Side-chain replacements in a minibinder against PhnN

The target is ribose 1,5-bisphosphate phosphokinase PhnN from Burkholderiales.

Target sequence: MTTHVPDSERLIVVVGPSGAGKDSVLQAWRTLLPPAEAPAQVRRVITRPADPHGENHEPIDEPTFARMCLSNELAFWWSAHGLHYGVRRASLAPLAQGRWVVMNGSRGHLPQLRRRAPKAHVVEVTAPPEVLAQRLAGRGREDPDAVAARLARETPASEASLVVSNTGDVTEAAQVLHRWWESLN

Starting minibinder: MSYAEELLSKLTEDQFEVFIDYYETGDDESFSLLFEAYAEDHGFEDSGIDIEEFIKALVEKAKEREK

Computed backbone of the complex, before any changes:
């Protein structure tokens, strides 16, 4: 039987609360790297419509997602907030070619990550709870106090290799990530 | 054998891991979605299929593997 994800020591999984700016930090990090050295960015499969203002994901419906799981097409799978998320095995192929790969993940999938890719690095992007509540409430959907209470219940993953605080300067956060990555060689 | 036992016997190792993972995380919605697709693939589209019997058989098989 084929085991878990090979060469996972070059896999970086980025987690953190909504509104922390994970995608912006990753985008800024890519601008610090020559194209030949930039990690391959995973395009996740998600069961929601395409969103030009968010992550560039592969939109898919639920029945197709279930069949991908059953056909062993996904290296990772999880759900959150009524949506299903997947990472295609093919998206991780650059690992076998000696390249770094970076993906968005979530705390809910970390136990699966530890089983399937035990050498992967977990990077948590955070911000102070009041900053996160302000950013999320500024989108006009939620009561800031309710958002702050929800965020206060969330804690960083205990196995994070790096915690990056994004206080608004995305370039500074990206440089922290970059220096940490350079320390791995 | 029951429909649940037949469905369990047809699981590949990768499929078994997916079902167990969703079961252990308590993600009942994803588990049900996956079970419905799996049962349909094997011709068991009838709502009379006992998902709870399938779950019990799945868990028992998982316990046997831990030994």
């Amino acid at each position: 039987m084929t085991t878990h994800v090979p060469d996972s020591e070059r896999l970086i999984v980025v987690v953190g609360p909504s509104g922390a700016g994970k995608d912006s930090v990753l985008q800024a990090w890519r601008t610090l790297l020559p194209p030949a050295e930039a990690p391959a960015q995973v395009r996740r499969v998600i069961t929601r419509p395409a969103d030009p203002h968010g992550e560039n994901h592969e939109p898919i419906d639920e029945p197709t997602f279930a069949r991908m799981c059953l056909s062993n097409e996904l290296a990772f799978w999880w759900s959150a907030h009524g949506l299903h998320y997947g990472v295609r095995r093919a998206s991780l192929a650059p690992l076998a070619q000696g390249r770094w790969v970076v993906m968005n993940g979530s705390r809910g999938h970390l136990p699966q990550l530890r089983r399937r890719a035990p050498k992967a690095h977990v990077v948590e992007v955070t911000a102070p709870p009041e900053v996160l509540a302000q950013r999320l409430a500024g989108r006009g959907r939620e009561d800031p106090d309710a958002v702050a209470a929800r965020l206060a219940r969330e804690t960083p993953a205990s196995e994070a290799s790096l915690v990056v605080s994004n206080t608004g300067d995305v370039t500074e956060a990206a440089q922290v990530l970059h220096r940490w990555w350079e320390s791995l060689n | 054998m029951s429909y649940a036992e037949e469905l369990l016997s047809k699981l590949t190792e990768d499929q078994f891991e997916v079902f167990i993972d969703y079961y252990e995380t308590g993600d009942d919605e994803s588990f049900s979605l996956l079970f419905e697709a799996y049962a349909e693939d094997h011709g068991f589209e009838d709502s009379g299929i006992d998902i709870e019997e399938f779950i019990k058989a799945l868990v028992e098989k998982a316990k046997e593997r831990e030994k």

All structures and binding outcomes described here are computed predictions, and none comes from an experiment.

The first step is Tyr22Phe, in the binder's second helix, where the tyrosine packs against target Trp77. With this replacement, the target is predicted to be held far more tightly. Phe22 keeps the Trp77 contact and also reaches target Phe65. Removing the hydroxyl probably lets the ring settle between these aromatic residues without burying a polar group. This design becomes the baseline.

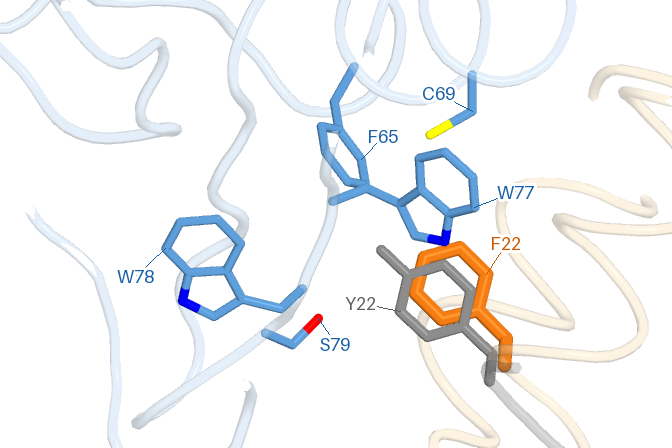
Tyr22Phe beside target Phe65, Cys69 and Trp77, with the old side chain in gray, the new one in orange and target residues in blue. Throughout, dashed lines are the polar contacts of just the one model drawn; a bond that most other predictions lack is treated as absent in the text.

Thr25Asn/Leu33Arg changes a second-helix threonine that touches target Gln112 and a third-helix leucine that lies against target Glu62 and Ala66. The pair pushes predicted binding sharply downward. Asn25 moves to target Ser79, while Arg33 forms a salt bridge with Glu62 but leaves Ala66. Binder Phe22 loses Trp77, and binder Asp27 and Ser30 lose their hydrogen bonds to Ser79. The new salt bridge apparently cannot offset this disruption, although either replacement could be its cause. The baseline stays.

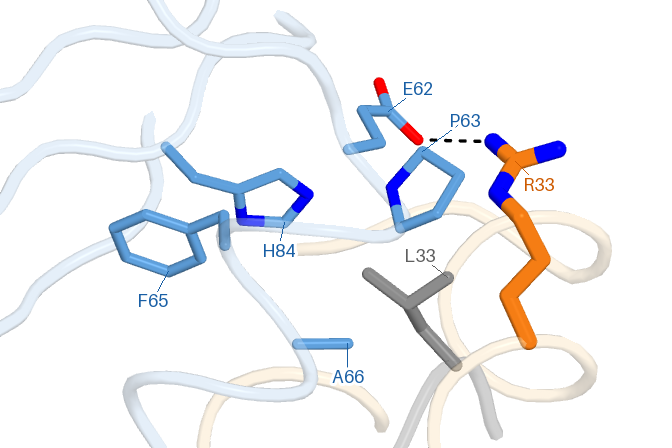
Leu33Arg near target Glu62, Phe65, Ala66 and His84.

Leu33Phe/Leu34Ala alters adjacent binder leucines, the first packed on target Glu62 and Ala66, the second on Ala66 and Cys69. For this variant, the modelled hold on the target is far looser. The binder shifts, with Phe33 extending to target Phe65, Trp77 and His84, and Ala34 touching Trp77. Binder Gln15 no longer packs on Leu70, Val18 leaves Cys69, and Glu17 loses its salt bridge to Arg116. Redistributing bulk here seems to unseat the binder despite the ring's wider reach, and the pair is not kept.

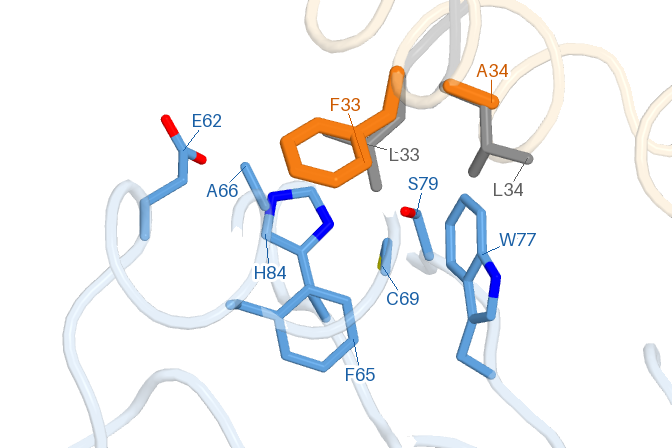
Leu33Phe/Leu34Ala near target Phe65, Ala66, Cys69 and Trp77, with the earlier binder overlaid on the new pose.

The next step is Glu17His/Ala37Val. Binder Glu17 hydrogen-bonds to the backbone of target Thr3 and pairs with Arg116, while binder Ala37 only grazes Ala66 and Leu70. Should both be adopted, the target is expected to be held about equally tightly. His17 merely rests on Thr3, and Val37 packs against target Ala66, Arg67 and Leu70. Added packing may balance the lost polar bonds, or neither may matter much. The baseline is unchanged.

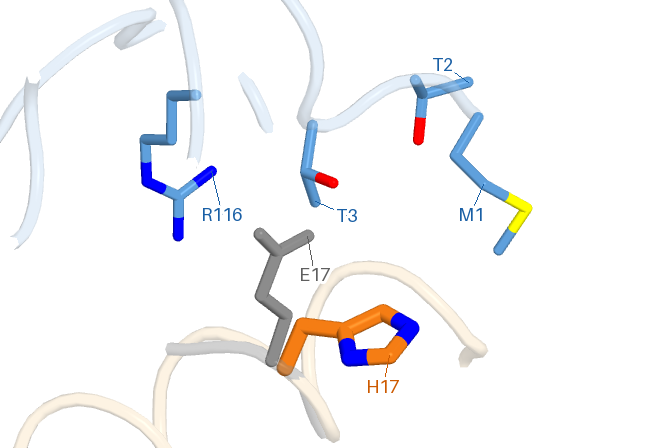
Glu17His beside target Met1, Thr2, Thr3 and Arg116.

Gln15Leu/Phe22Tyr replaces a second-helix glutamine that packs on target Leu70 and hydrogen-bonds to its backbone, along with the ring lying on Phe65 and Trp77. Together they drive computed binding steeply down. Leu15 keeps the packing but cannot make the hydrogen bond. In a shifted pose, Tyr22 leaves Phe65 and hydrogen-bonds to target Gln112 and the Trp77 backbone, while binder Asp14 loses Asn72. The first step suggests that the restored hydroxyl is costly, though Leu15 may contribute. Neither is carried forward.

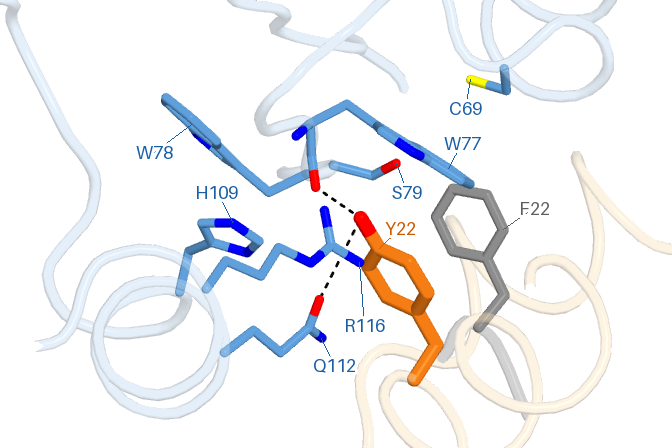
Phe22Tyr among target Cys69, Trp77, Gln112 and Arg116.

In Asp14Ser/Leu34Val, the second-helix aspartate touches and hydrogen-bonds to Asn72 in a target loop, and the third-helix leucine packs on target Ala66 and Cys69. This binder is predicted to grip the target more tightly. Ser14 still touches Asn72, without the hydrogen bond. Val34 adds target Leu70 to the leucine's contacts, and binder Phe22 gains Cys69, while binder Asp21 loses its salt bridge to Arg115. The shorter, branched valine may fit the target helix more closely, but the gain cannot be assigned to either replacement. Both enter the baseline.

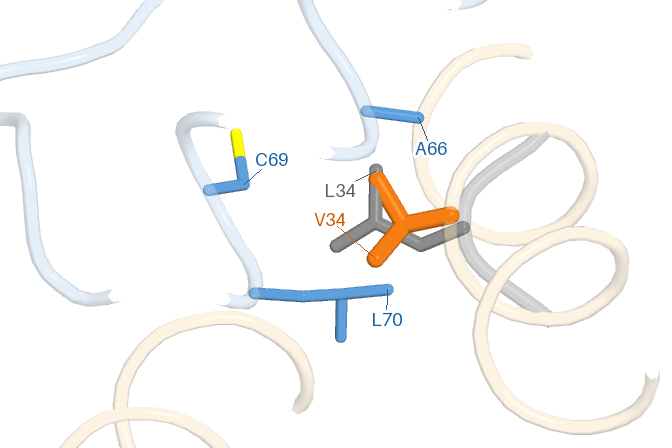
Leu34Val against target Ala66, Cys69 and Leu70.

Phe16Leu/Asp41Glu combines a second-helix position that has no steady target contact with a third-helix aspartate that forms a salt bridge to target Arg67. With both in place, the predicted hold is about the same. Leu16 stays out of contact, and Glu41 gives up the bridge and only brushes target Leu70. That bridge probably adds little, as is common for charge pairs exposed to water. The baseline is retained.

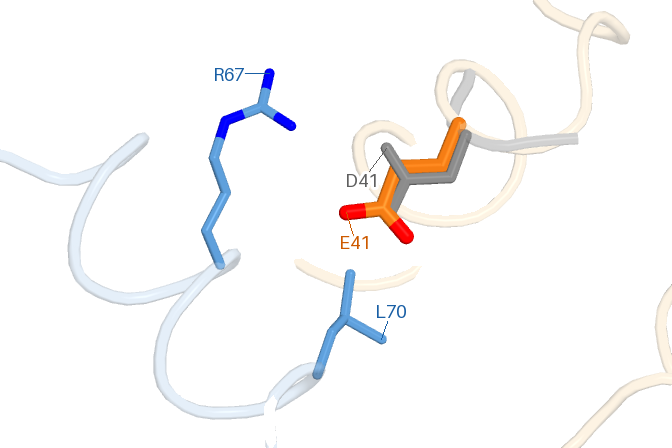
Asp41Glu near target Arg67 and Leu70.

Ile20Val shortens a second-helix side chain with no lasting contact with the target. It moves predicted binding essentially nowhere. Valine makes no steady contact either, so the missing methyl group presumably has no role at the interface. The replacement is not kept.

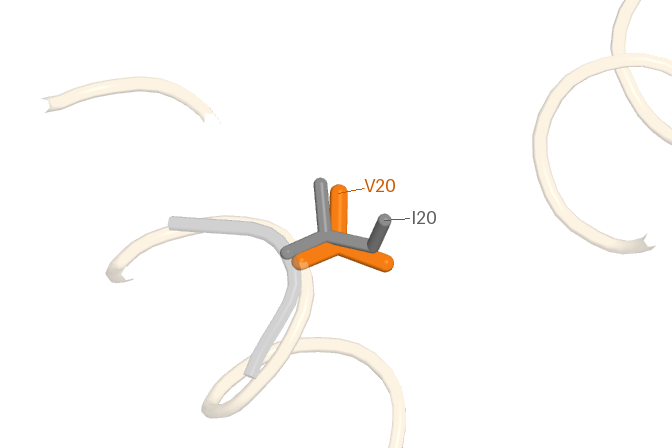
Ile20Val, with no target residue close enough to be drawn.

Tyr38Phe/Glu66Ser changes a third-helix ring that packs on target Leu70 and a fourth-helix glutamate with no steady target contact. The variant is modelled to bind much like the baseline, which stays. Phe38 still packs on Leu70, and binder Ser66 remains off the interface. The ring, rather than its hydroxyl, appears to supply the contact.

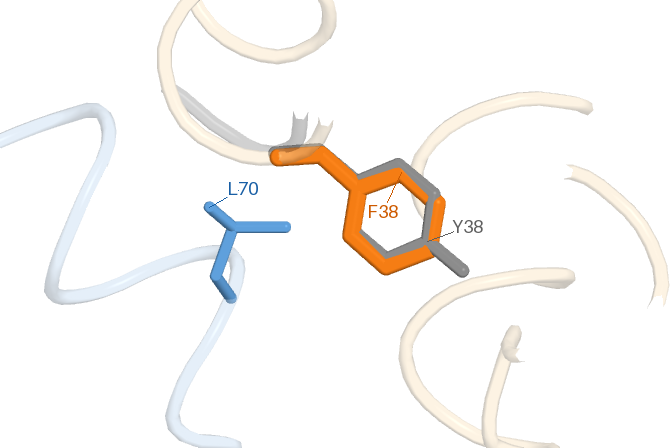
Tyr38Phe beside target Leu70.

Asp41Glu is then tested alone, lengthening the binder side chain that pairs with target Arg67. If it is adopted, the target should be held about as tightly as before, according to the prediction. Glu41 again loses the salt bridge and barely reaches Leu70, and binder Leu33 loses its contact with Ala66. This supports the inference that the Arg67 bridge is dispensable. The baseline keeps Asp41.

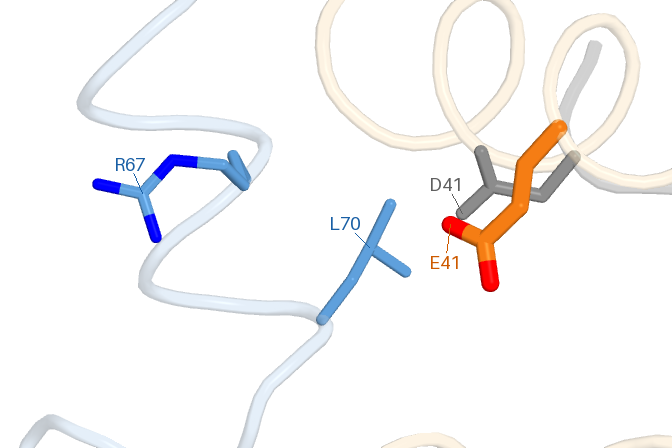
The single replacement Asp41Glu near target Arg67 and Leu70.

Phe19Trp/Phe22Tyr enlarges two rings on the binder's second helix. Phe19 only grazes target Leu70, whereas Phe22 packs on Phe65, Cys69 and Trp77. The combination sends predicted binding far lower. Trp19 gains no contact, and Tyr22 retains only Trp77. Binder Ser14 loses Asn72, Gln15 no longer packs on Leu70, and Glu17 loses its hydrogen bond to the Thr3 backbone. A hydroxyl at position 22 again seems unfavorable, although the bulky tryptophan may share responsibility. The baseline stands.

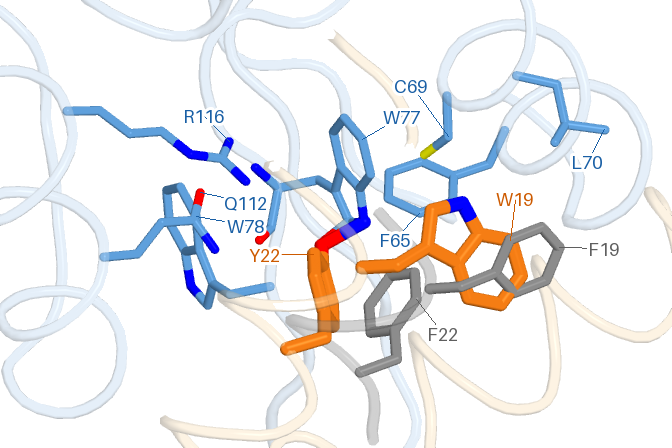
Phe19Trp/Phe22Tyr near target Phe65, Cys69, Leu70 and Trp77.

Lys67Gln removes the side-chain charge from the binder's C-terminal residue, which makes no steady target contact. Predicted affinity is about that of the baseline. Gln67 is also out of contact. Elsewhere, binder Asp21 gains a hydrogen bond to target Trp77 and a salt bridge to Arg115, with no evident benefit. The replacement is not retained.

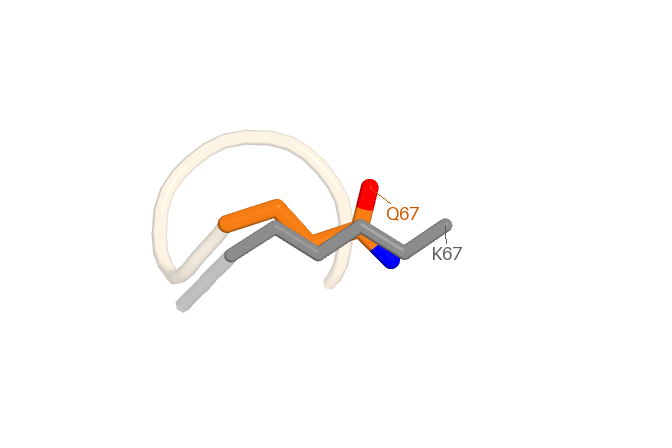
Lys67Gln, which has no target residue near enough to show.

Tyr38Phe/Ala39Met alters the binder ring on target Leu70 and its neighbor, which has no steady target contact. Should the pair be adopted, the expected hold stays about level. Phe38 preserves the Leu70 contact and Met39 finds no partner, so its extra nonpolar surface probably goes unused. The bridge from binder Asp21 to target Arg115 reappears. The baseline is unchanged.

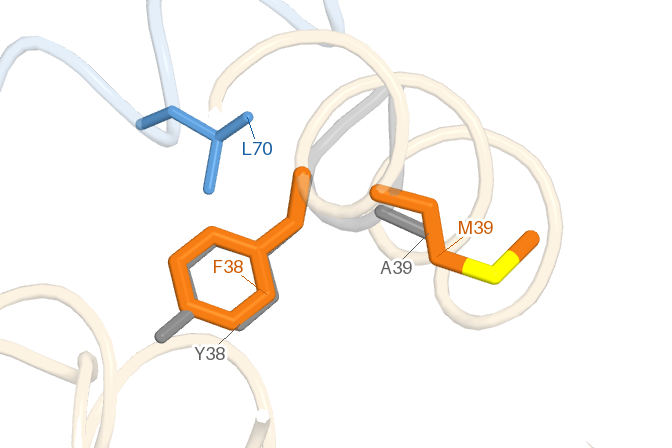
Tyr38Phe/Ala39Met near target Leu70.

Glu29Asp/Tyr38Phe shortens a third-helix glutamate that sits near the like charge of target Glu62, and again changes the ring on Leu70. The pair leaves computed binding about where it was. Asp29 has no steady target contact, and Phe38 packs as before. Withdrawing the charge brings no clear gain, suggesting that any repulsion is weak. Neither replacement is kept.

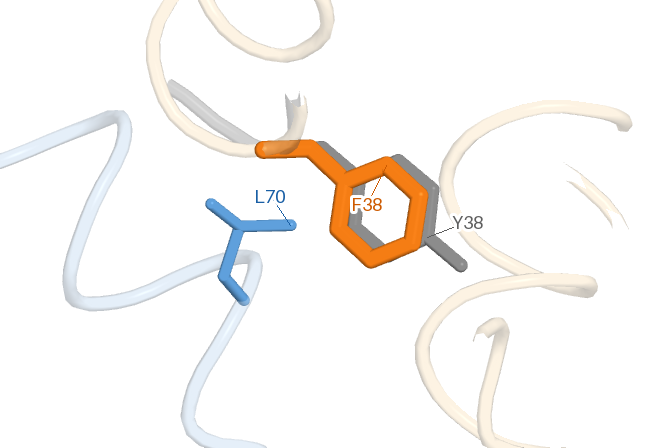
Tyr38Phe, from the Glu29Asp/Tyr38Phe pair, beside target Leu70.

Tyr38Phe alone removes just the hydroxyl from the binder ring resting on target Leu70. This design is predicted to bind about as well as the baseline. The packing persists, and binder Asp21 again pairs with Arg115. Unlike position 22, this site appears indifferent to the hydroxyl, and Tyr38 stays.

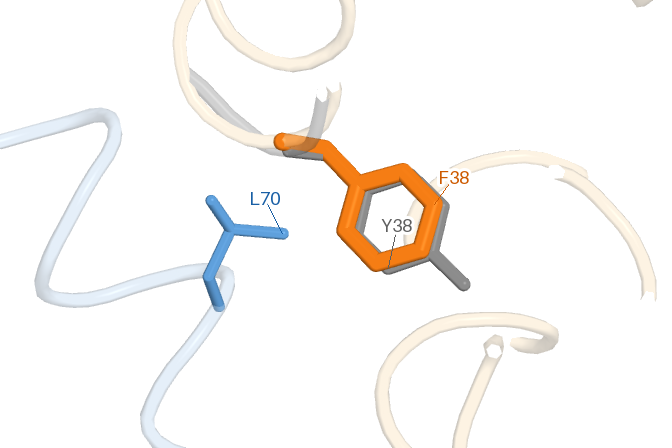
The single replacement Tyr38Phe next to target Leu70.

Phe19Trp/Tyr38Ile changes two binder rings near target Leu70, the first barely touching it and the second packed against it. With these replacements, the target is predicted to be held far more weakly. The complex cannot be modelled with confidence, so no contacts are available to explain the result. Crowding by tryptophan and loss of the ring at position 38 are both plausible causes, and neither is tested alone. The baseline remains.

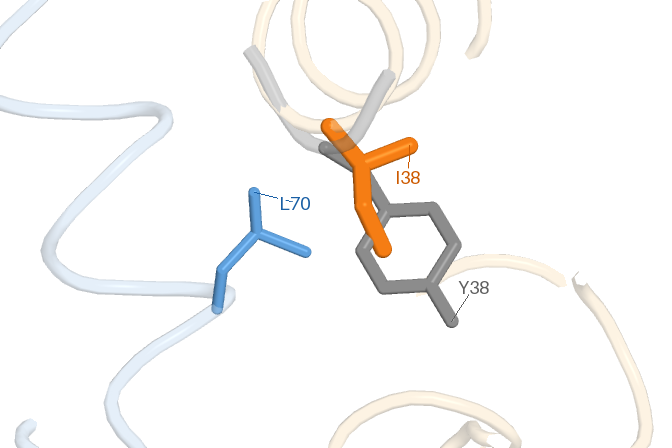
Tyr38Ile near target Leu70, in an uncertain pose.

Glu29Leu/Leu33Ala replaces the binder glutamate near target Glu62 and the leucine packed on Glu62 and Ala66. The pair pushes predicted binding downward. Leu29 makes no steady contact, and Ala33 touches Glu62 but no longer Ala66. Binder Ala37 gains a contact with target Arg67, and Asp21 pairs with Arg115. Since Asp29 also loses contact without apparent cost, reduced packing at position 33 is the likelier cause, though it is not isolated. The pair is not kept.

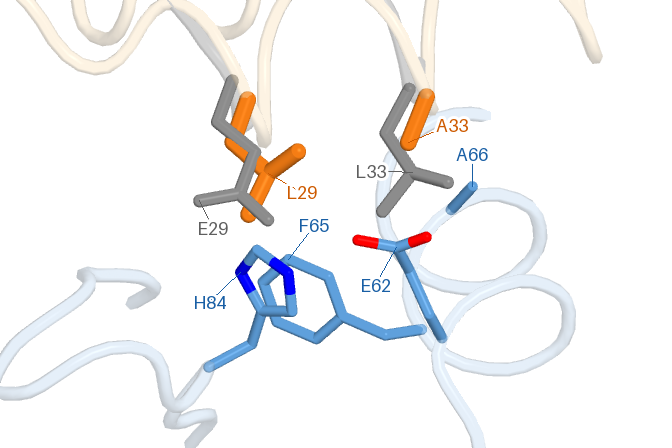
Glu29Leu/Leu33Ala near target Glu62, Phe65, Ala66 and His84.

The best design overall carries Asp14Ser/Tyr22Phe/Leu34Val. It is predicted to bind far more tightly than the starting minibinder, with a confidently modelled interface.

Final minibinder: MSYAEELLSKLTESQFEVFIDFYETGDDESFSLVFEAYAEDHGFEDSGIDIEEFIKALVEKAKEREK

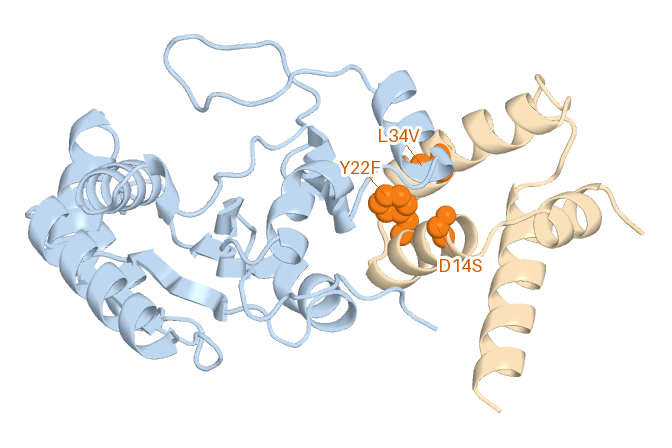
The final complex, with the target in pale blue, the binder in pale orange and the side chains that differ from the start as orange spheres.

The predictions favor a closely fitted nonpolar core on target Phe65, Ala66, Cys69, Leu70 and Trp77. The clearest preference is for phenylalanine over tyrosine at binder position 22, which packs on Cys69 and Trp77 alongside Val18. Position 33 appears to suit a medium-sized aliphatic residue, since variants containing arginine, phenylalanine or alanine there all fare worse, each with a second replacement present. Valine at 34 is favored in combination with serine at 14, and either tyrosine or phenylalanine serves at 38.

Around this core, the favored design retains hydrogen bonds from binder Gln15 to the target Leu70 backbone, from Asp27 to Ser79, and from Ser30 to Ser79 and His84. Salt bridges to target Arg67 and Arg115 come and go with little predicted effect, and the replacements tried away from the interface offer no gain. The predictions argue against restoring the hydroxyl at position 22 or trading core packing for a charge pair and, less certainly, against tryptophan at 19, leucine at 15 and loss of the ring at 38.